# Refining a minibinder against a bacterial DNA repair protein

The target, a DNA repair protein from Pseudomonadota (possibly a single domain of it): MKGDQIIKQALTILTSRLTQPGAVITSPELAYDFLKLKLAELQYEVFGVMFLDNQHRVIEFDAMFRGTFDKATIHVREIAKKALLLNAAAVILSHNHPSQNSTPSQADIRITEEIKKSLNFFEVRVLDHVIIGGTNKYSFAENGLL

The starting design, an 81-residue minibinder: SNNLTPAEENRDISAQVKVRMKFVFEQRDLSPGNAELQRVGDLLVATYFKMAFAKTLDEKRVYFKEFLALHKQFERIVAAQ

Predicted starting complex, target first:
């Protein structure tokens, strides 16, 4: 079985598990593994959003923005739009560092707070922001930044 | 109404804006070529952000009144197409 087929099968299995109620809360490793498979090998920065319903089932993962993550490349309005259209109750933010260093920058911290404030107005919770740096990951929630 | 605490009023405003903004986004997607609809939709999005970043409930109340007036205008545009 070719390596790309194995990765696709793993993503299918993880997606099935992540659509179960509360799986992302009780087994956050499922989300981390999914995000690693989606993002770790990319040679450019991608900002993705995992949208969750009111039972914390994953509705959709969307690789929404490409490029350096400052205010000019991340459109908080588009995240808010998609959250409302999907009836999301929560989100998990994510992006990768092609450098393989998963340490958040100050820009990462600032954009997370802006997204949180915009979505909190609608009672849509930002549960985490997960940075993928190769095989490394950094969770804002685990490090007290959420 | 007059019996809401400030916290309850905040949640009520947010709930009303949420339902209306969902409608706005839905209609904008259905009518990408309706320039007046898109223009008023842009104003509604901007007003939502003013409410989300408002520092006081009094400030939010001002933007909420603006939002409701714009949303009524938006509804008329939708009905007229």
């Amino acid at each position: 079985m070719k390596g790309d087929q194995i990765i696709k099968q793993a993503l299918t299995i993880l997606t099935s598990r992540l659509t179960q109620p509360g799986a992302v809360i009780t087994s956050p490793e499922l989300a981390y593994d999914f995000l690693k498979l989606k993002l770790a090998e990319l040679q450019y920065e991608v900002f993705g959003v995992m949208f969750l319903d009111n039972q914390h089932r994953v509705i959709e993962f969307d690789a929404m923005f490409r490029g350096t993550f400052d205010k000019a490349t991340i459109h908080v309005r588009e995240i808010a739009k998609k959250a409302l259209l999907l009836n999301a109750a929560a989100v998990i933010l994510s992006h990768n560092h092609p450098s393989q260093n998963s340490t958040p920058s100050q820009a990462d911290i600032r954009i997370t707070e802006e997204i949180k404030k915009s979505l909190n107005f609608f009672e849509v919770r930002v549960l985490d922001h997960v940075i993928i740096g190769g095989t490394n990951k950094y969770s804002f929630a685990e490090n007290g930044l959420l | 109404s007059n019996n809401l605490t400030p916290a309850e009023e905040n949640r009520d405003i947010s709930a009303q804006v949420k339902v209306r903004m969902k409608f706005v986004f839905e209609q904008r997607d259905l009518s990408p070529g309706n320039a007046e609809l898109q223009r008023v939709g842009d104003l509604l999005v901007a007003t939502y952000f003013k409410m989300a970043f408002a520092k006081t409930l009094d400030e939010k109340r001002v933007y909420f009144k603006e939002f409701l007036a714009l949303h009524k205008q938006f509804e008329r545009i939708v009905a007229a197409q």

The site lay mostly on target helices. One stretch presented V76, R77, A80, K81, L84 and L85, with N87 in an adjoining loop, and another presented E114, K117, S118, L119, F121 and F122. The binder met this mix of nonpolar and charged side chains mainly with its first two helices.

All structures and effects described here were computed, with each predicted complex judged at its interface, and none was measured. Each step made one substitution in the running best and was compared with it.

## 1. F25→Y

F25, in the binder's first helix, rested against the target's K81, L84 and L85. Changing it to tyrosine was predicted to weaken binding greatly, and the starting design remained the running best. The variant had no reliable docked position. Tyrosine adds only a hydroxyl, which suggests that this spot had little room or tolerance for a polar tip.

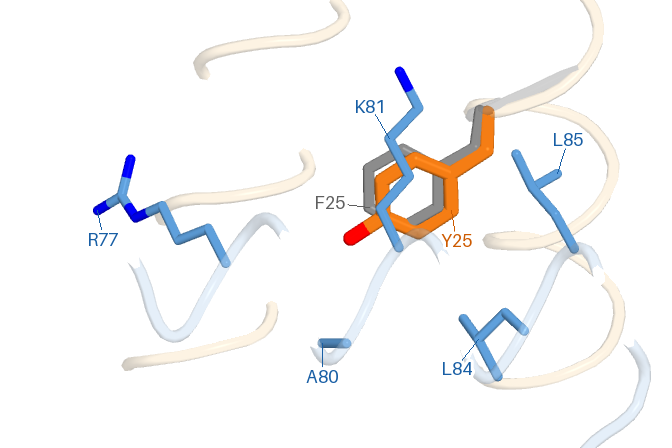
F25→Y laid onto the earlier design's pose near target K81, L84 and L85, with the old side chain gray, the new one orange and target residues blue. The close-ups each come from a single predicted structure, whose polar contacts are dashed; the discussion ignores those that don't recur across predictions.

## 2. Y48→I

In the binder's second helix, Y48 touched the target's A80, F121 and F122 and hydrogen-bonded to the backbone of S118. Isoleucine here was computed to be highly unfavorable and was dropped. No trustworthy pose emerged. A short, branched side chain probably could not replace the ring's broad surface, and it had no group to make the hydrogen bond.

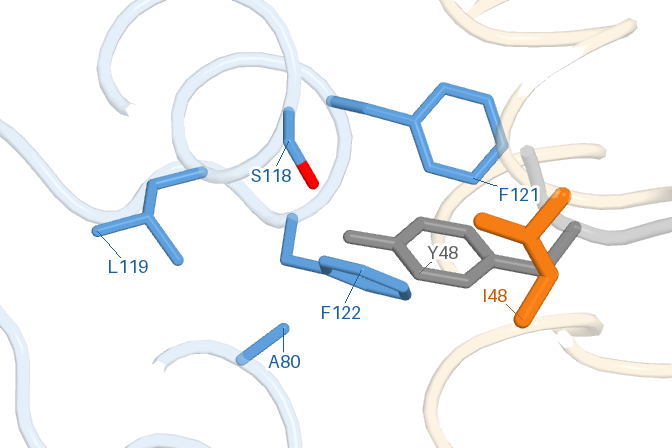
Y48→I with target A80, S118, F121 and F122.

## 3. M51→F

The binder's M51, also in the second helix, leaned on the target's F121. With phenylalanine in its place, the modelled interaction got much weaker, so methionine stayed. The binder could not be placed with confidence. Pairing aromatic rings can be productive, but a rigid ring may not have fitted where flexible methionine did.

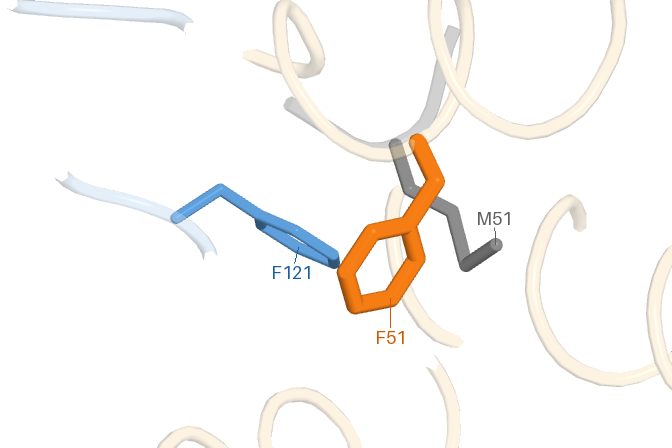
M51→F laid onto the earlier design's pose beside target F121.

## 4. A52→Y

Next along the binder, A52 also touched the target's F121. Substituting tyrosine was predicted to be very harmful and was rejected. The complex had no dependable pose. An alanine in direct contact often marks a close approach of the two chains, and anything larger probably crowded this one.

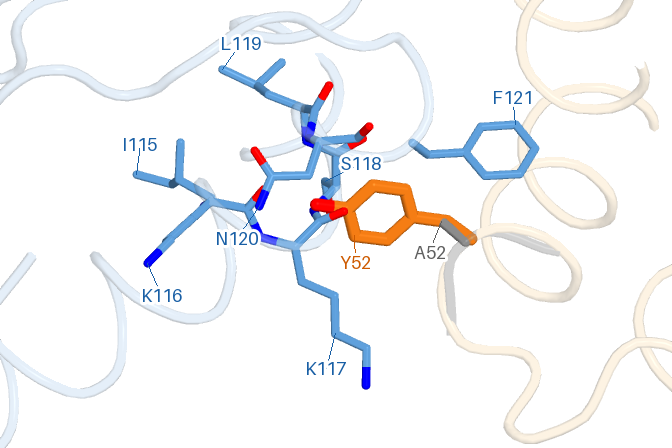
A52→Y laid onto the earlier design's pose near target K117, S118, N120 and F121.

## 5. A35→P

A35, early in the binder's second helix, had no lasting contact with the target. Proline at this position was predicted to strengthen binding greatly, and the variant became the running best. P35 made no steady contact either, so contacts did not explain the gain. Proline restricts the backbone and is often comfortable at the start of a helix, so it may have steadied the binder's shape.

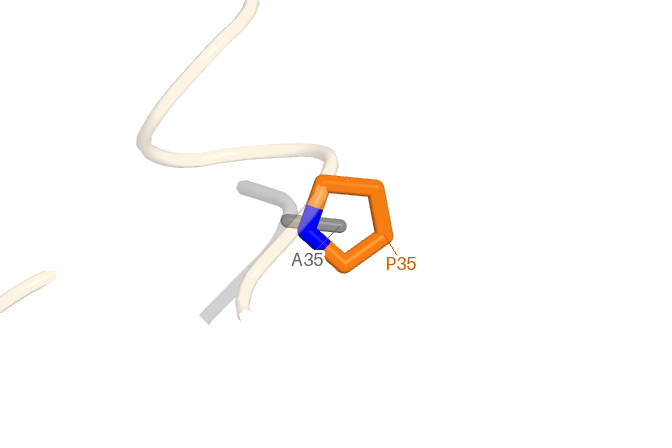
A35→P, with no target residue close enough to be drawn.

## 6. S14→I

The binder's S14, in the first helix, touched the target's F121 and hydrogen-bonded to its backbone. Exchanging it for isoleucine was computed to be strongly unfavorable, and serine was kept. I14 still lay against F121, but the hydrogen bond was gone. Nonpolar bulk was apparently a poor trade for a polar partner to the target's backbone.

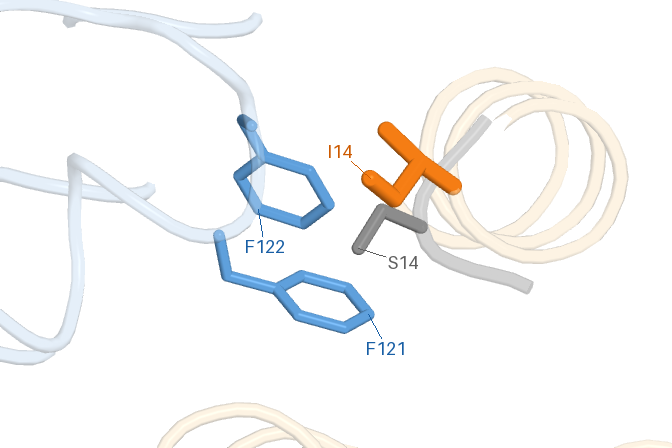
S14→I beside target F121 and F122.

## 7. R28→M

R28, in the binder's first helix, did not consistently reach the target. When it became methionine, the modelled interaction got stronger, and this design, which also carried P35, became the running best.

M28 only grazed the target's R77. Elsewhere, the binder's D42 gained a salt bridge to R77, and its F49 packed against the target's S118, as it had in the starting design. Removing a positive charge near R77 may have eased repulsion and let that arginine pair with D42.

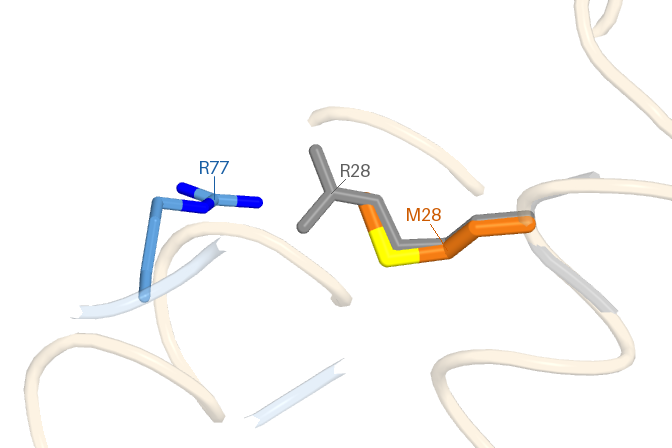
R28→M near target R77.

## 8. F25→K

In the running best, the binder's F25 lay against the target's K81 and L84. Lysine was predicted to be severely harmful here and was discarded. No credible pose was found. The substitution removed the ring and put a positive charge near the target's K81, and either could have disrupted the fit.

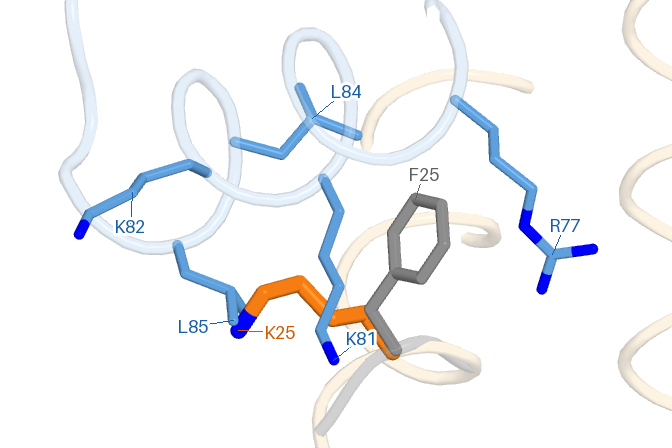
F25→K laid onto the earlier design's pose near target R77, K81, L84 and L85.

## 9. E26→K

The binder's E26, in the first helix, touched the target's L85. Reversing its charge with lysine was predicted to be harmless but no real gain, so it was not adopted. K26 kept the L85 contact, while the binder's K22 lost its contact with the target's L84. The L85 contact probably used the hydrocarbon stem that glutamate and lysine share, making the charge less important.

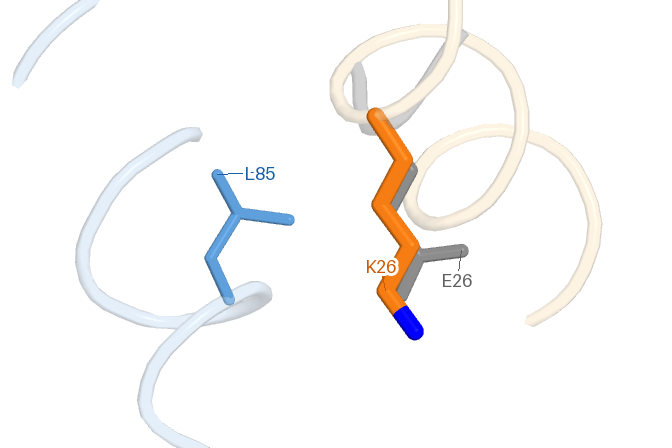
E26→K beside target L85.

## 10. F25→M

Methionine was next to replace the binder's F25, which packed on the target's K81 and L84. Binding was predicted to weaken sharply, and the running best stood. The variant's placement was too uncertain to read contacts from. Since methionine is nonpolar too, hydrophobicity alone seemed insufficient, and the flat, rigid ring probably mattered.

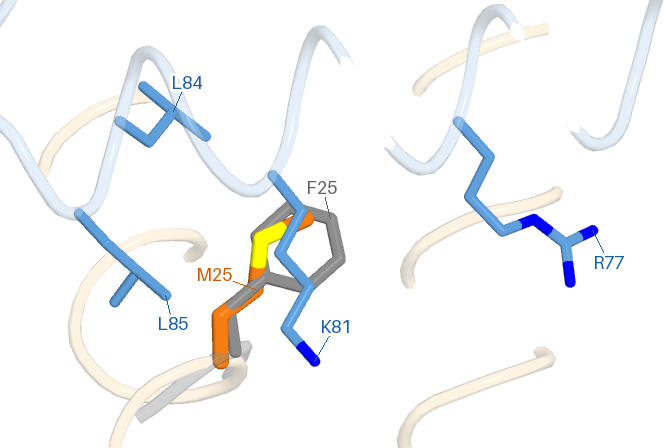
F25→M with target R77, K81, L84 and L85.

## 11. F53→Q

F53, in the binder's second helix, lay against the target's E114 and K117. With glutamine there, the modelled interaction was essentially unchanged, and the running best kept phenylalanine. Q53 touched K117 but no longer E114. Beside these charged residues, a polar side chain seemed to serve about as well as an aromatic one.

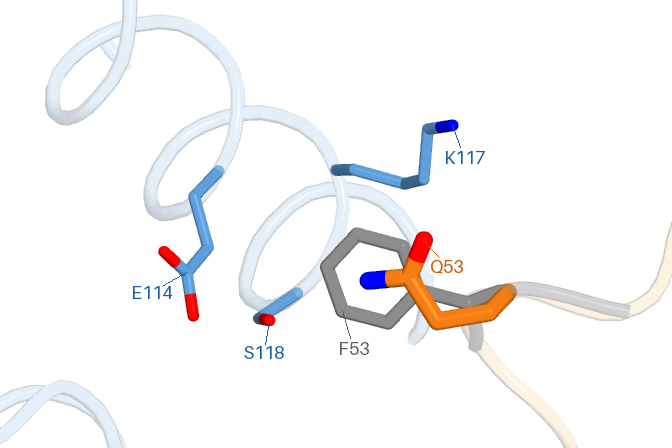
F53→Q with target E114, K117 and S118.

## 12. S14→N

The binder's S14, still hydrogen-bonded to the backbone of the target's F121, was changed to asparagine. The substitution was computed to be neutral and was not carried forward. N14 preserved the bond and packed on F121, although the binder's V17 lost touch with the target's F122. Set beside the isoleucine result, this suggested that hydrogen bonding was what position 14 needed.

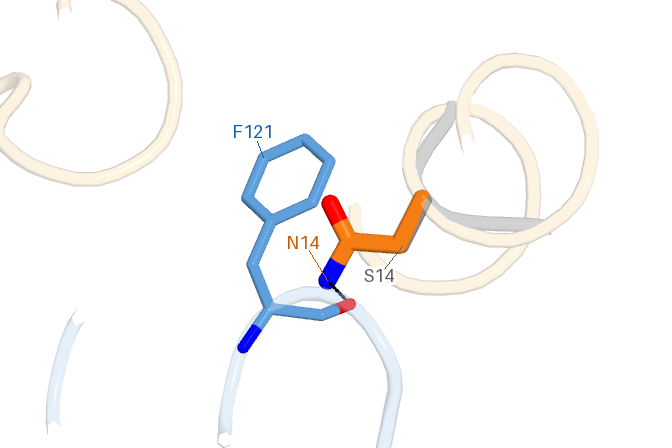
S14→N beside target F121.

## 13. F25→L

Leucine took the place of the binder's F25 against the target's K81 and L84. The modelled interaction became far weaker, so phenylalanine remained. Again there was no reliable pose. Leucine is nonpolar and suits helices, but it is shorter and not flat. Together with tyrosine, lysine and methionine, it pointed to a close fit for an unmodified phenyl ring.

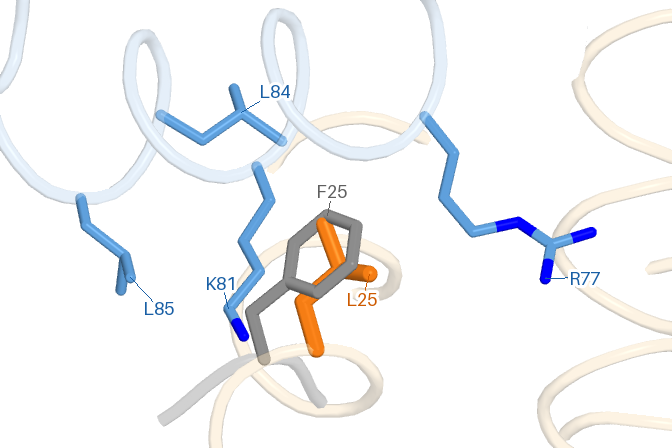
F25→L with target R77, K81, L84 and L85.

## 14. A52→T

The binder's A52, in contact with the target's F121, was replaced by threonine. This was computed to be very unfavorable and was set aside. T52 touched the target's K117 and S118 instead of F121, and the binder's Y48 and F49 both stopped packing on S118. Even a modest increase in size apparently disturbed the seating of the second helix, consistent with the tyrosine result.

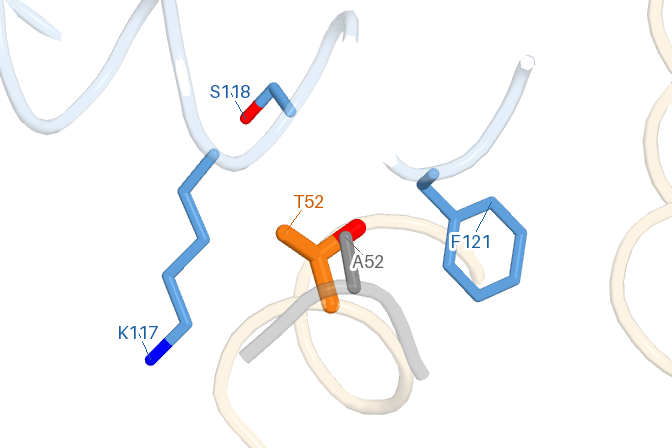
A52→T with target K117, S118 and F121.

## 15. K22→G

K22, in the binder's first helix, lay across the target's L84 and L85 and hydrogen-bonded to N87. Glycine here was predicted to weaken binding substantially, and lysine was retained. G22 barely reached the leucines and made no bond to N87. Lost packing, the lost bond and glycine's tendency to loosen helices could all have contributed.

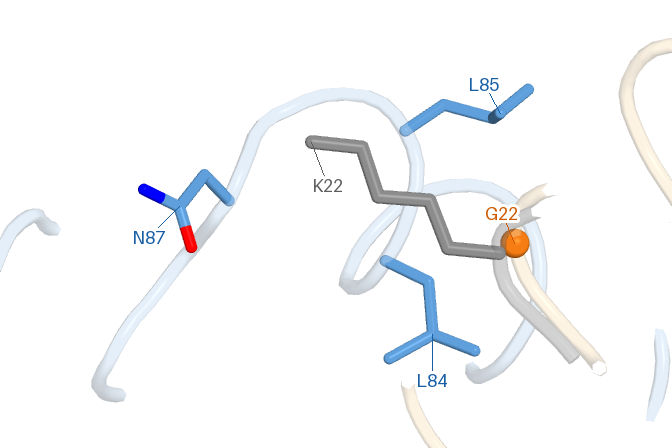
K22→G with target L84, L85 and N87.

## 16. D29→L

The binder's D29, in the first helix, formed a salt bridge with the target's K81. Substituting leucine made no appreciable difference to predicted binding, and the running best did not change. L29 gave up the bridge and only brushed the target's L85. The charge pair may have contributed little, as is common for salt bridges exposed to water.

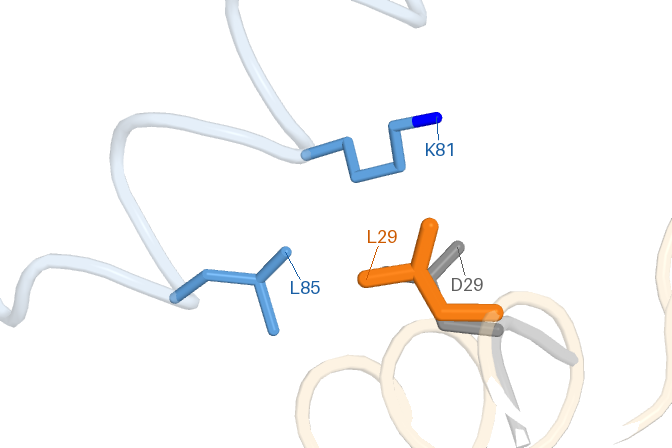
D29→L with target K81 and L85.

## 17. K18→R

K18, in the binder's first helix, packed on the target's L84 and F122 and hydrogen-bonded to the backbone of F122. Arginine was predicted to be harmless, with no clear benefit, so lysine stayed. R18 kept those contacts and added a hydrogen bond to the backbone of the target's A88. Both residues offer a long stem and a hydrogen-bonding tip, and the extra bond may merely have replaced one to water.

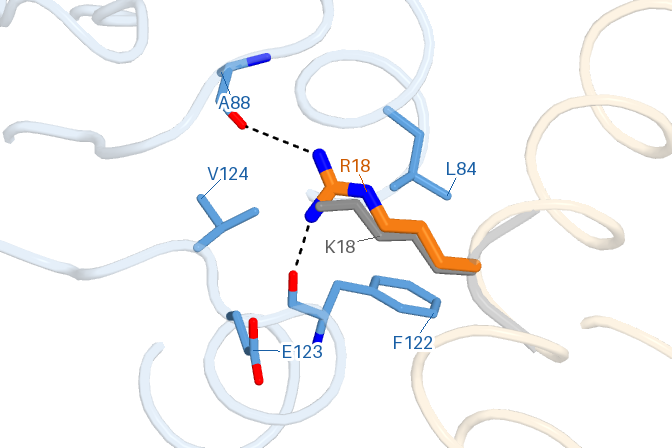
K18→R with target L84, A88 and F122.

## 18. Y48→R

The binder's Y48 packed on the target's A80, S118, F121 and F122 and bonded to the backbone of S118. Changing it to arginine was predicted to be highly harmful, and tyrosine was kept. The variant could not be docked with confidence. Arginine can donate hydrogen bonds, but its charge probably suited this largely nonpolar patch poorly and, like isoleucine, it lacked the aromatic ring.

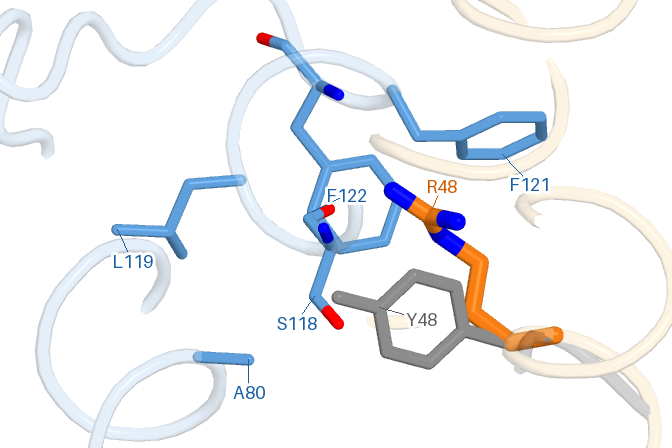
Y48→R laid onto the earlier design's pose near target A80, S118, F121 and F122.

## The overall best design

The best design came from step 7 and carried A35→P and R28→M: SNNLTPAEENRDISAQVKVRMKFVFEQMDLSPGNPELQRVGDLLVATYFKMAFAKTLDEKRVYFKEFLALHKQFERIVAAQ

Its interface was confidently predicted, and its binding was computed to be much stronger than that of the starting design.

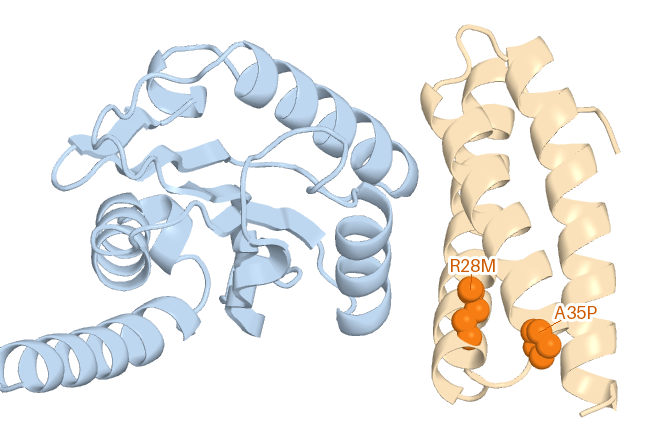
The whole final complex, with the target pale blue, the binder pale orange and the side chains that differ from the start as orange spheres.

## What this target wants from a binder

The predictions favored an interface built on the target's F121, F122 and L84. On the binder, that meant phenylalanine at 25 against the target's K81 and L84, and tyrosine at 48, covering the phenylalanine pair and bonding to the S118 backbone. Beside the target's F121, they favored flexible methionine at binder position 51 and small alanine at 52.

Around this core, the predictions favored a hydrogen-bonding serine or asparagine at binder position 14, lysine or arginine at 18, and lysine over glycine at 22. Binder positions 26, 29 and 53 each tolerated a change in chemistry. Both predicted gains came from positions with little or no direct contact: proline at 35, and methionine in place of arginine at 28, near the target's R77.

The changes to avoid, by these predictions, were replacing the binder's aromatic residues at 25 or 48, adding bulk at 52, putting a rigid ring at 51, and stripping the polar side chains from 14 or 22.